# Side-chain edits in a minibinder against the BQ5605_C020g09070 protein

Target sequence: MLDETDLQQLLSGIEPLLDDVIYTFGTIPLDSPIPPGCIGTFDEREGRTLILPLEIAKTPPALTDVKWAGEWAEITLQIHSSLEAVGFIAAIATTLGIEGISANVMSGFYHDHVFVQWGRRDDAITVIRGFAKKE

Starting binder: NPEDRPMFFMQLDNYEDKNDPLGRPKAKLKVKAAPSPGRSASDDLILVLEAMGRGFRMLMKGDNPKLRELGRAHLEAADAQLAEVRREQQ

This is the structural model for those sequences.
């Protein structure tokens, strides 16, 4: 359970940074090469999930057979790197859910990144900032 | 300590189960952890899921009824994945 001191430290680290690229998610066979411009991957039994700029994903012909899933904005959070921060990120993602905003979170080496529907990106920023002000 | 925290991917999607007579929300939670030096992928996943669970429990103790119910749904999903991971370690 997070204590108040740990919560205060986590709240001070929440300043969301919105990227201006539209991303999409897709899947390719596990033995496929990773396309240039891919910013992240995640392997599943069924295939390799890709996170790729939408502009690149639409480039014929190599990627036109891929089922691309949606248009997503990347929001980078400045959160202290700790196991306690993982719970806080999960809480933020759940809070976005109140507003009907789905979240994909990818943990980076330095920061955590939240992907939300492109059309909801400004709403998501508002929610995250409001969460940081909560007392 | 960054070296002690596994890197992870989390997908968290919320939706209404219109077949639930109580209107309870359902959650889709998918988590994967990247292996860390000196720990198995299963151990890393357990650490991440337990930490997420603490966040969901925090929401369940708060003042917002919708957050309490979503926190509950997400905690249930995380606990289900924890049970499966632990079963696979046996």
């Amino acid at each position: 359970m997070l204590d108040e001191t740990d919560l205060q430290q986590l709240l001070s680290g929440i300043e969301p940074l919105l990227d201006d690229v539209i991303y999409t998610f897709g899947t390719i066979p596990l033995d496929s090469p990773i396309p240039p411009g891919c910013i992240g991957t995640f392997d599943e039994r069924e295939g390799r999930t890709l996170i790729l700029p939408l502009e690149i994903a639409k480039t014929p012909p190599a990627l036109t057979d891929v089922k691309w899933a949606g248009e997503w904005a990347e929001i980078t959070l400045q959160i202290h790197s700790s196991l306690e921060a993982v719970g806080f990120i999960a809480a933020i993602a759940t809070t976005l859910g109140i507003e009907g905003i789905s979240a994909n979170v990818m943990s980076g080496f330095y920061h955590d990144h939240v992907f939300v529907q492109w059309g909801r990106r400004d709403d998501a920023i508002t929610v995250i900032r409001g969460f940081a002000k909560k007392e | 300590n960054p070296e002690d925290r596994p890197m992870f991917f989390m997908q968290l999607d919320n939706y209404e189960d219109k077949n639930d007579p109580l209107g309870r929300p359902k959650a889709k939670l998918k988590v994967k952890a990247a292996p860390s030096p000196g720990r198995s992928a299963s151990d890393d996943l357990i650490l991440v899921l337990e930490a997420m669970g603490r966040g969901f429990r925090m929401l369940m103790k708060g003042d917002n009824p919708k957050l309490r119910e979503l926190g509950r749904a997400h905690l249930e999903a995380a606990d289900a994945q924890l049970a499966e991971v632990r079963r696979e370690q046996q």

All structures and binding outcomes here are predictions drawn from computed models of the interface, not measurements.

## Trial 1: F56Y and L67M

In the binder's first helix, F56 rests on target A90; in its second, L67 touches target T94, T95 and I98. Together, F56Y and L67M are expected to lower affinity, so the starting design remains the baseline. Y56 keeps A90, while M67 leaves T94 and binder M52 leaves target V86. This trial cannot separate the edits.

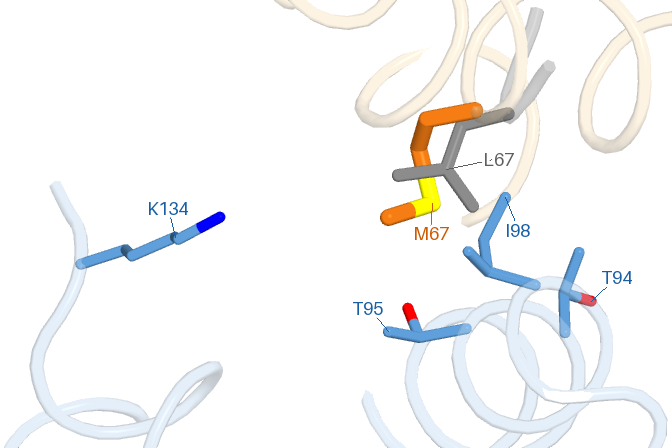
L67M near target T94, T95 and I98, with the old side chain gray, the new one orange and target residues blue. These views use one predicted model apiece and draw its polar contacts as dashes; some don't hold up in repeat predictions, and the text doesn't count them.

## Trial 2: R54S

Binder R54, in the first helix, grazes target M1 and L83. R54S makes for an essentially unchanged binder in the prediction and is not kept. Serine has no lasting target contact, suggesting that the arginine contributes little.

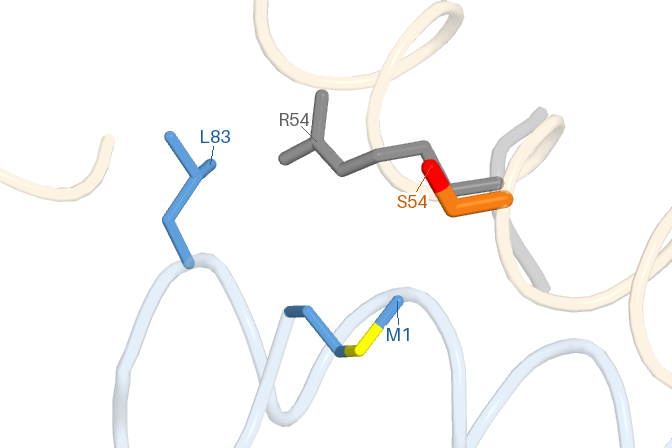
R54S beside target M1 and L83.

## Trial 3: G55L

Neighboring binder G55 lies close to target G87 and A91. Next to the baseline, the G55L variant is predicted to bind far worse. No reliable complex emerges, probably because the helices approach too closely here to admit a leucine.

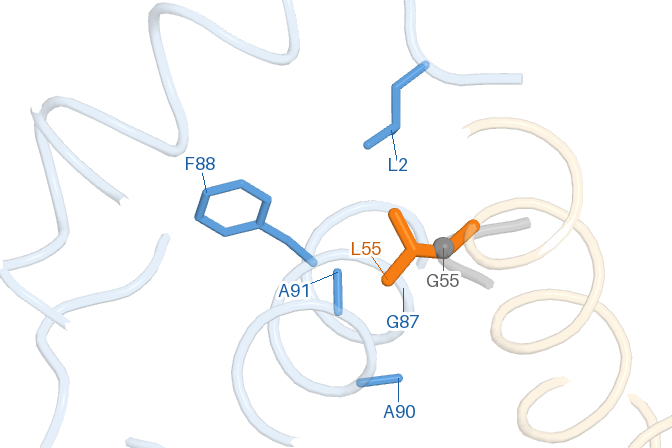
G55L laid onto the earlier pose, near target G87, F88 and A91.

## Trial 4: R5N and L12D

Binder R5, in the opening loop, lies against target S82, L83 and V86 and forms a salt bridge with D112. Binder L12, in the first strand, touches target A93 and pairs its backbone with A103. With R5N and L12D, predicted binding worsens sharply, and the placement becomes uncertain. Losing the salt bridge or putting a charge against a nonpolar surface could each be responsible.

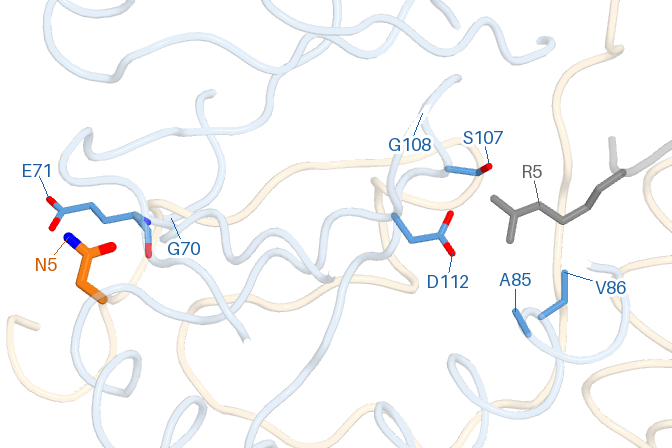
R5N laid onto the earlier pose, near target V86, S107 and D112.

## Trial 5: F56Y

The binder phenylalanine on target A90 now changes alone. F56Y is expected to raise affinity and becomes the baseline. Tyrosine still covers A90, and no new contact explains the gain. The result points to L67M as the liability in trial 1, at least alongside tyrosine.

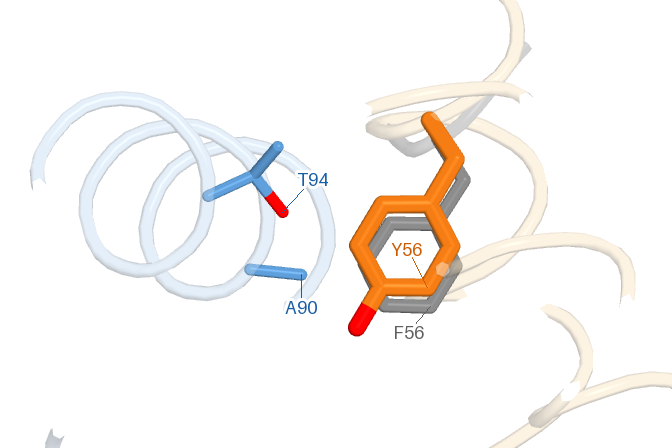
F56Y beside target A90 and T94.

## Trial 6: Y56L

Y56L replaces the binder's aromatic ring on target A90 with a branched aliphatic group. The models make this a worse binder. Leucine also reaches A90, and binder Q11 gains a hydrogen bond to target N104, so the contacts leave the decline unexplained. A broad ring may cover the small alanine better.

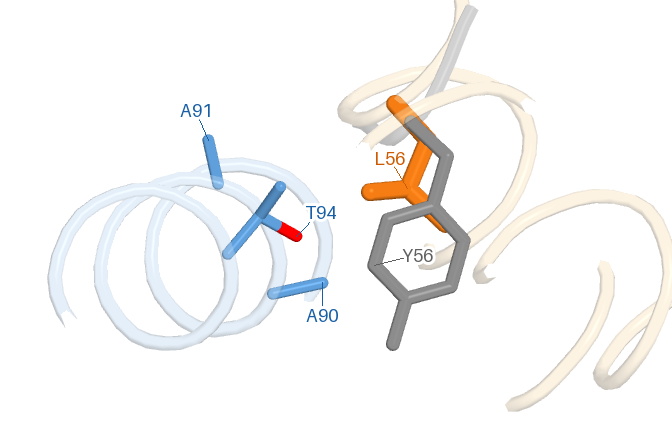
Y56L beside target A90, A91 and T94.

## Trial 7: N14Y

Binder N14, in the first strand, touches target G97 and hydrogen-bonds to the I101 backbone and, through its own backbone, to S102. The N14Y variant is predicted to bind worse than the baseline. Tyrosine reaches target G100 but gives up the I101 bond, while binder D13 and H74 lose their bonds to target S102 and T94. The added packing apparently cannot replace these polar links.

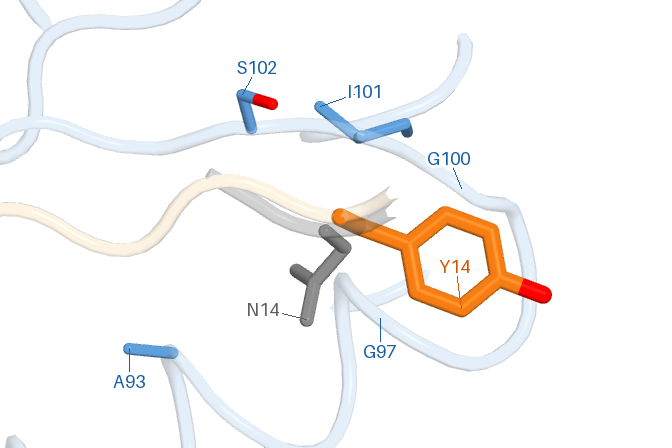
N14Y near target G97, G100, I101 and S102.

## Trial 8: N1L and R5Q

Binder N1 brushes target F109, while R5 spans target S81 to L83 and V86, hydrogen-bonding to the serines and pairing with D112. With N1L and R5Q, computed binding deteriorates greatly. L1 only skims target H80 and F109; Q5 retains the serines but loses L83, V86 and the salt bridge. Arginine's lost reach and charge are the likelier cause, although neither edit is tested alone.

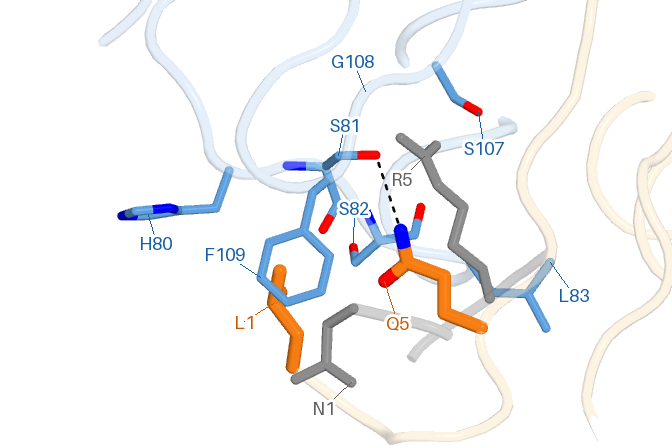
N1L and R5Q near target H80, S81, S82, L83 and F109.

## Trial 9: D13E

Binder D13, in the first strand, hydrogen-bonds to target S102. D13E is expected to raise affinity and joins F56Y in the baseline. The longer glutamate keeps the charge but hardly meets S102. That bond therefore seems dispensable, and the contacts do not account for the improvement.

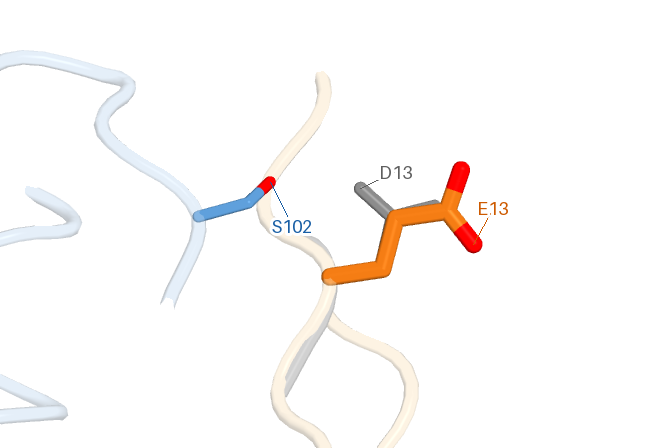
D13E beside target S102.

## Trial 10: R54N

R54N again replaces the binder arginine that grazes target M1 and L83. It makes for a worse binder in the prediction. Asparagine loses touch with the target, but so did the tolerated serine. Asparagine's poor fit to helices is a possible explanation.

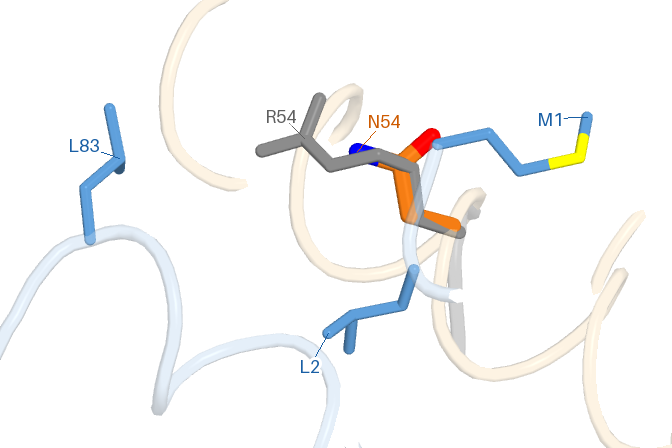
R54N near target M1, L2 and L83.

## Trial 11: F9L and L67I

Binder F9 extends from the first strand onto target F25, F42 and M106, and binder L67 meets target T95 and I98. The variant with F9L and L67I is predicted to bind far worse than the baseline. L9 retains only F42, and I67 only I98. Both nonpolar patches shrink, so either edit might be at fault.

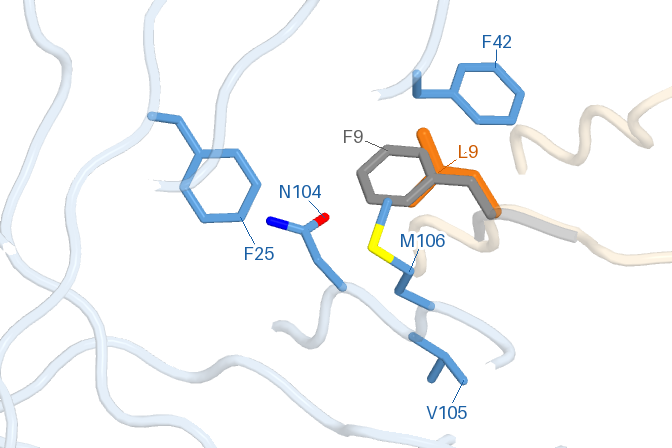
F9L beside target F25, F42 and M106.

## Trial 12: G55N

G55N puts a polar side chain where the binder's glycine approaches target G87 and A91. Modelled binding worsens drastically, with no dependable docking arrangement. Since leucine has the same effect, the obstacle is probably size rather than polarity.

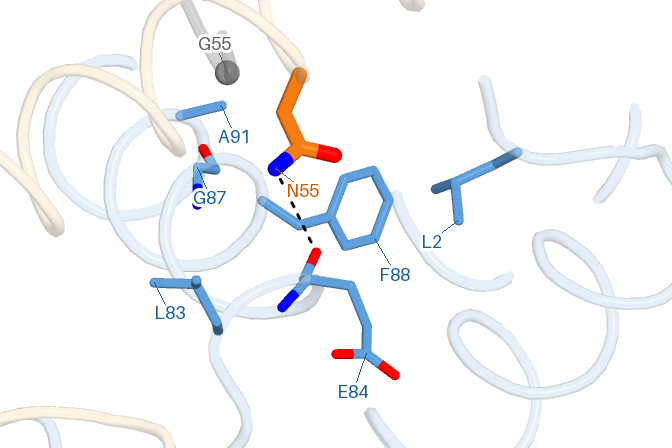
G55N laid onto the earlier pose, near target G87, F88 and A91.

## Trial 13: L12R

Binder L12 sits on target A93, its backbone paired with A103. L12R is expected to lower affinity severely, and the models find no convincing complex. Arginine could form the same backbone bond, so its bulk or charge is the likely problem. The aspartate in trial 4 is also consistent with a site that favors a nonpolar group.

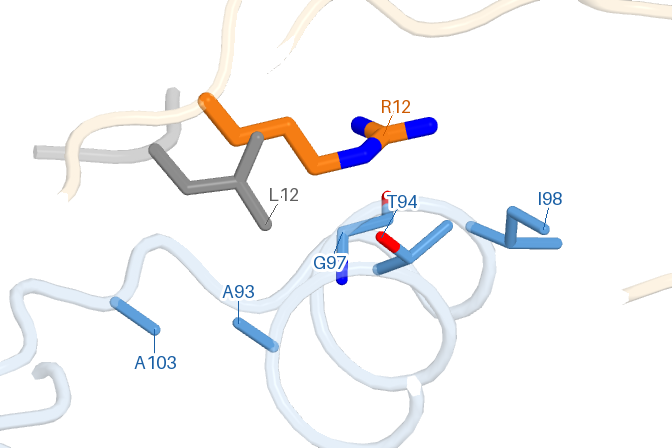
L12R laid onto the earlier pose, near target A93, T94 and A103.

## Trial 14: F8L

Binder F8, in the first strand, contacts target V86, V105 and S107 and pairs with the S107 backbone. F8L makes for a much worse binder by computation. Leucine preserves the pairing but misses V105, and binder H74 loses its hydrogen bond to target T94. Despite new packing elsewhere, the smaller side chain seems to underfill this space between the target's helix and strand.

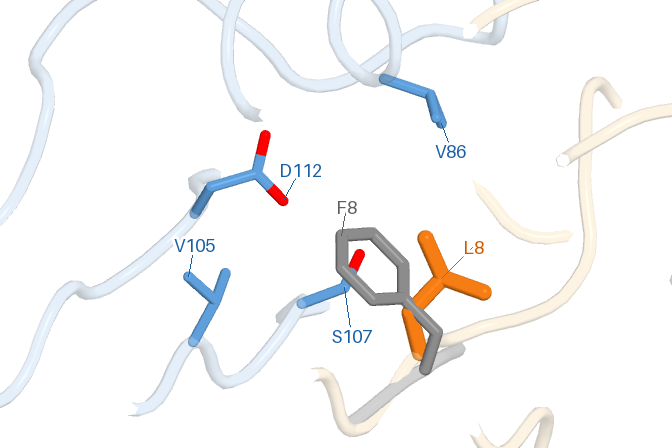
F8L among target V86, V105, S107 and D112.

## Trial 15: F9N

F9N makes the binder residue over target F25, F42 and M106 small and polar. This variant is predicted to bind far worse than the baseline. Asparagine gains hydrogen bonds to target N104 and the V105 backbone, but loses F25, as leucine did. Binder F8 also slips off V105. The patch appears to need a large ring more than extra hydrogen bonds.

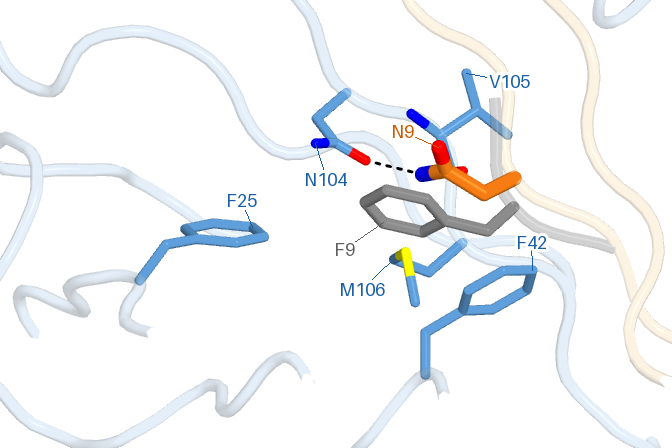
F9N near target F25, F42, N104, V105 and M106.

## Trial 16: E3A

Binder E3, in the opening loop, has no persistent contact with the target. With E3A, predicted binding holds, and the baseline stays as it is. Alanine is equally detached, which probably explains why removing the charge matters little.

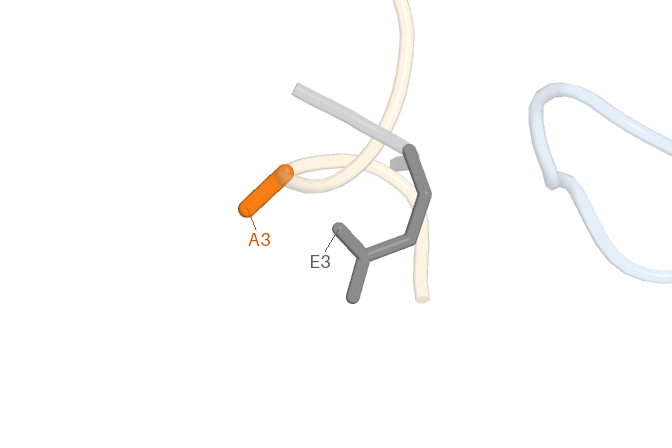
E3A, with the old binder laid onto the new pose and no target residue near enough to draw.

## Trial 17: M52F and H74S

Binder M52, in the first helix, touches target A90; binder H74, in the second, lies against target T94 and hydrogen-bonds to it. Together, M52F and H74S are expected to raise affinity, and both enter the baseline. F52 covers V86 as well as A90, while S74 maintains the hydrogen bond. Binder L12 and Y56 now reach T94, and binder K66 meets target I98. A larger ring and a smaller polar group may seat the helices more snugly, but their separate contributions are unknown.

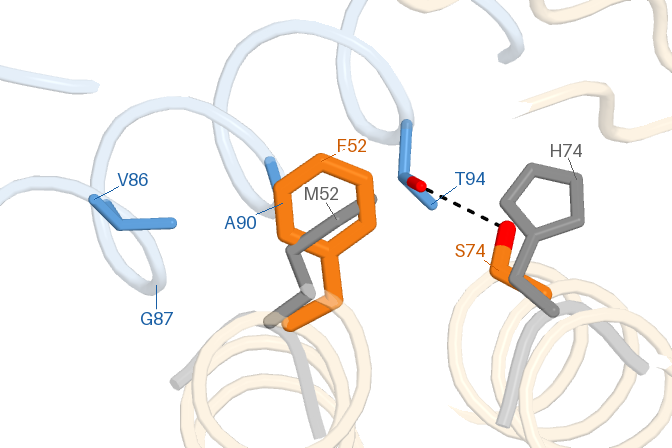
M52F and H74S near target V86, A90 and T94.

## Trial 18: L67I

L67I now alters only the binder leucine on target T95 and I98. The predictions give an essentially unchanged binder, and leucine is retained. Isoleucine keeps I98 but loses T95, while binder N14 and S74 gain packing on target G97 and T94, perhaps in compensation. This tolerance implicates F9L in trial 11, although the baseline has since changed.

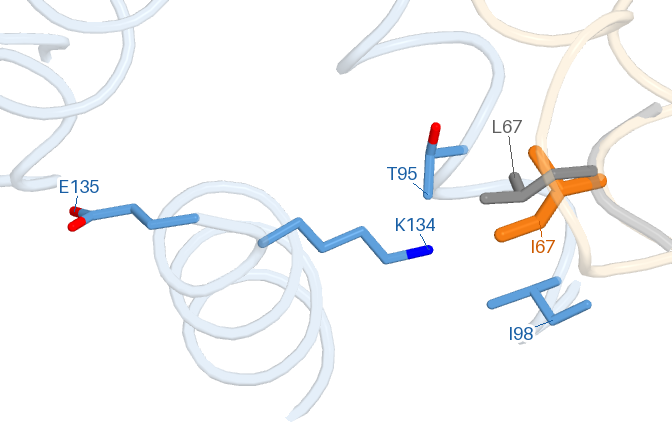
L67I near target T95 and I98.

## What the predictions favor

The best design carries D13E, M52F, F56Y and H74S. It has a confidently modelled interface and is predicted to bind far better than the starting binder.

Final binder: NPEDRPMFFMQLENYEDKNDPLGRPKAKLKVKAAPSPGRSASDDLILVLEAFGRGYRMLMKGDNPKLRELGRASLEAADAQLAEVRREQQ

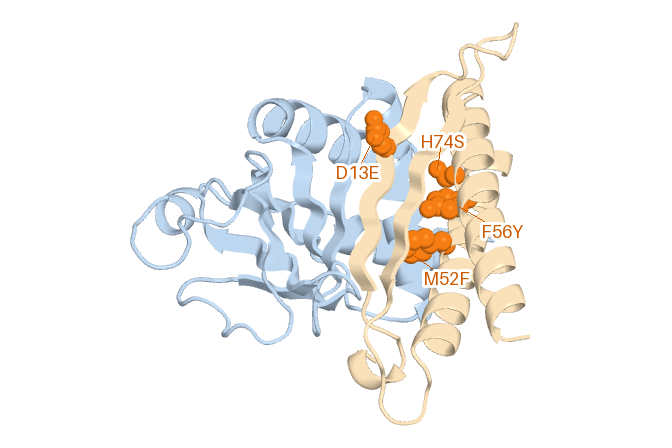
The final complex, with the target pale blue, the binder pale orange and side chains that differ from the start as orange spheres.

The predictions favor a binder strand that pairs with target A103, V105 and S107 through the backbone of residues 12, 10 and 8. Its side chains matter too: phenylalanine at 8 for target V86 and V105, phenylalanine at 9 for target F25, F42 and M106, and nonpolar leucine at 12 for target A93. At the ends of this strand, arginine at 5 reaches target D112, glutamate is preferred to aspartate at 13, and asparagine to tyrosine at 14.

Against the target helix, the models favor glycine at binder position 55 and tyrosine at 56. Phenylalanine at 52 and serine at 74, hydrogen-bonded to target T94, are supported as a pair. Leucine or isoleucine at 67 suits target I98, whereas methionine appears less suitable.

The changes to avoid are added bulk at binder position 55, charge at 12, loss of the rings at 8, 9 or 56, and probably loss of arginine at 5. Peripheral positions offer some freedom, accepting alanine at 3 and serine, though not asparagine, at 54.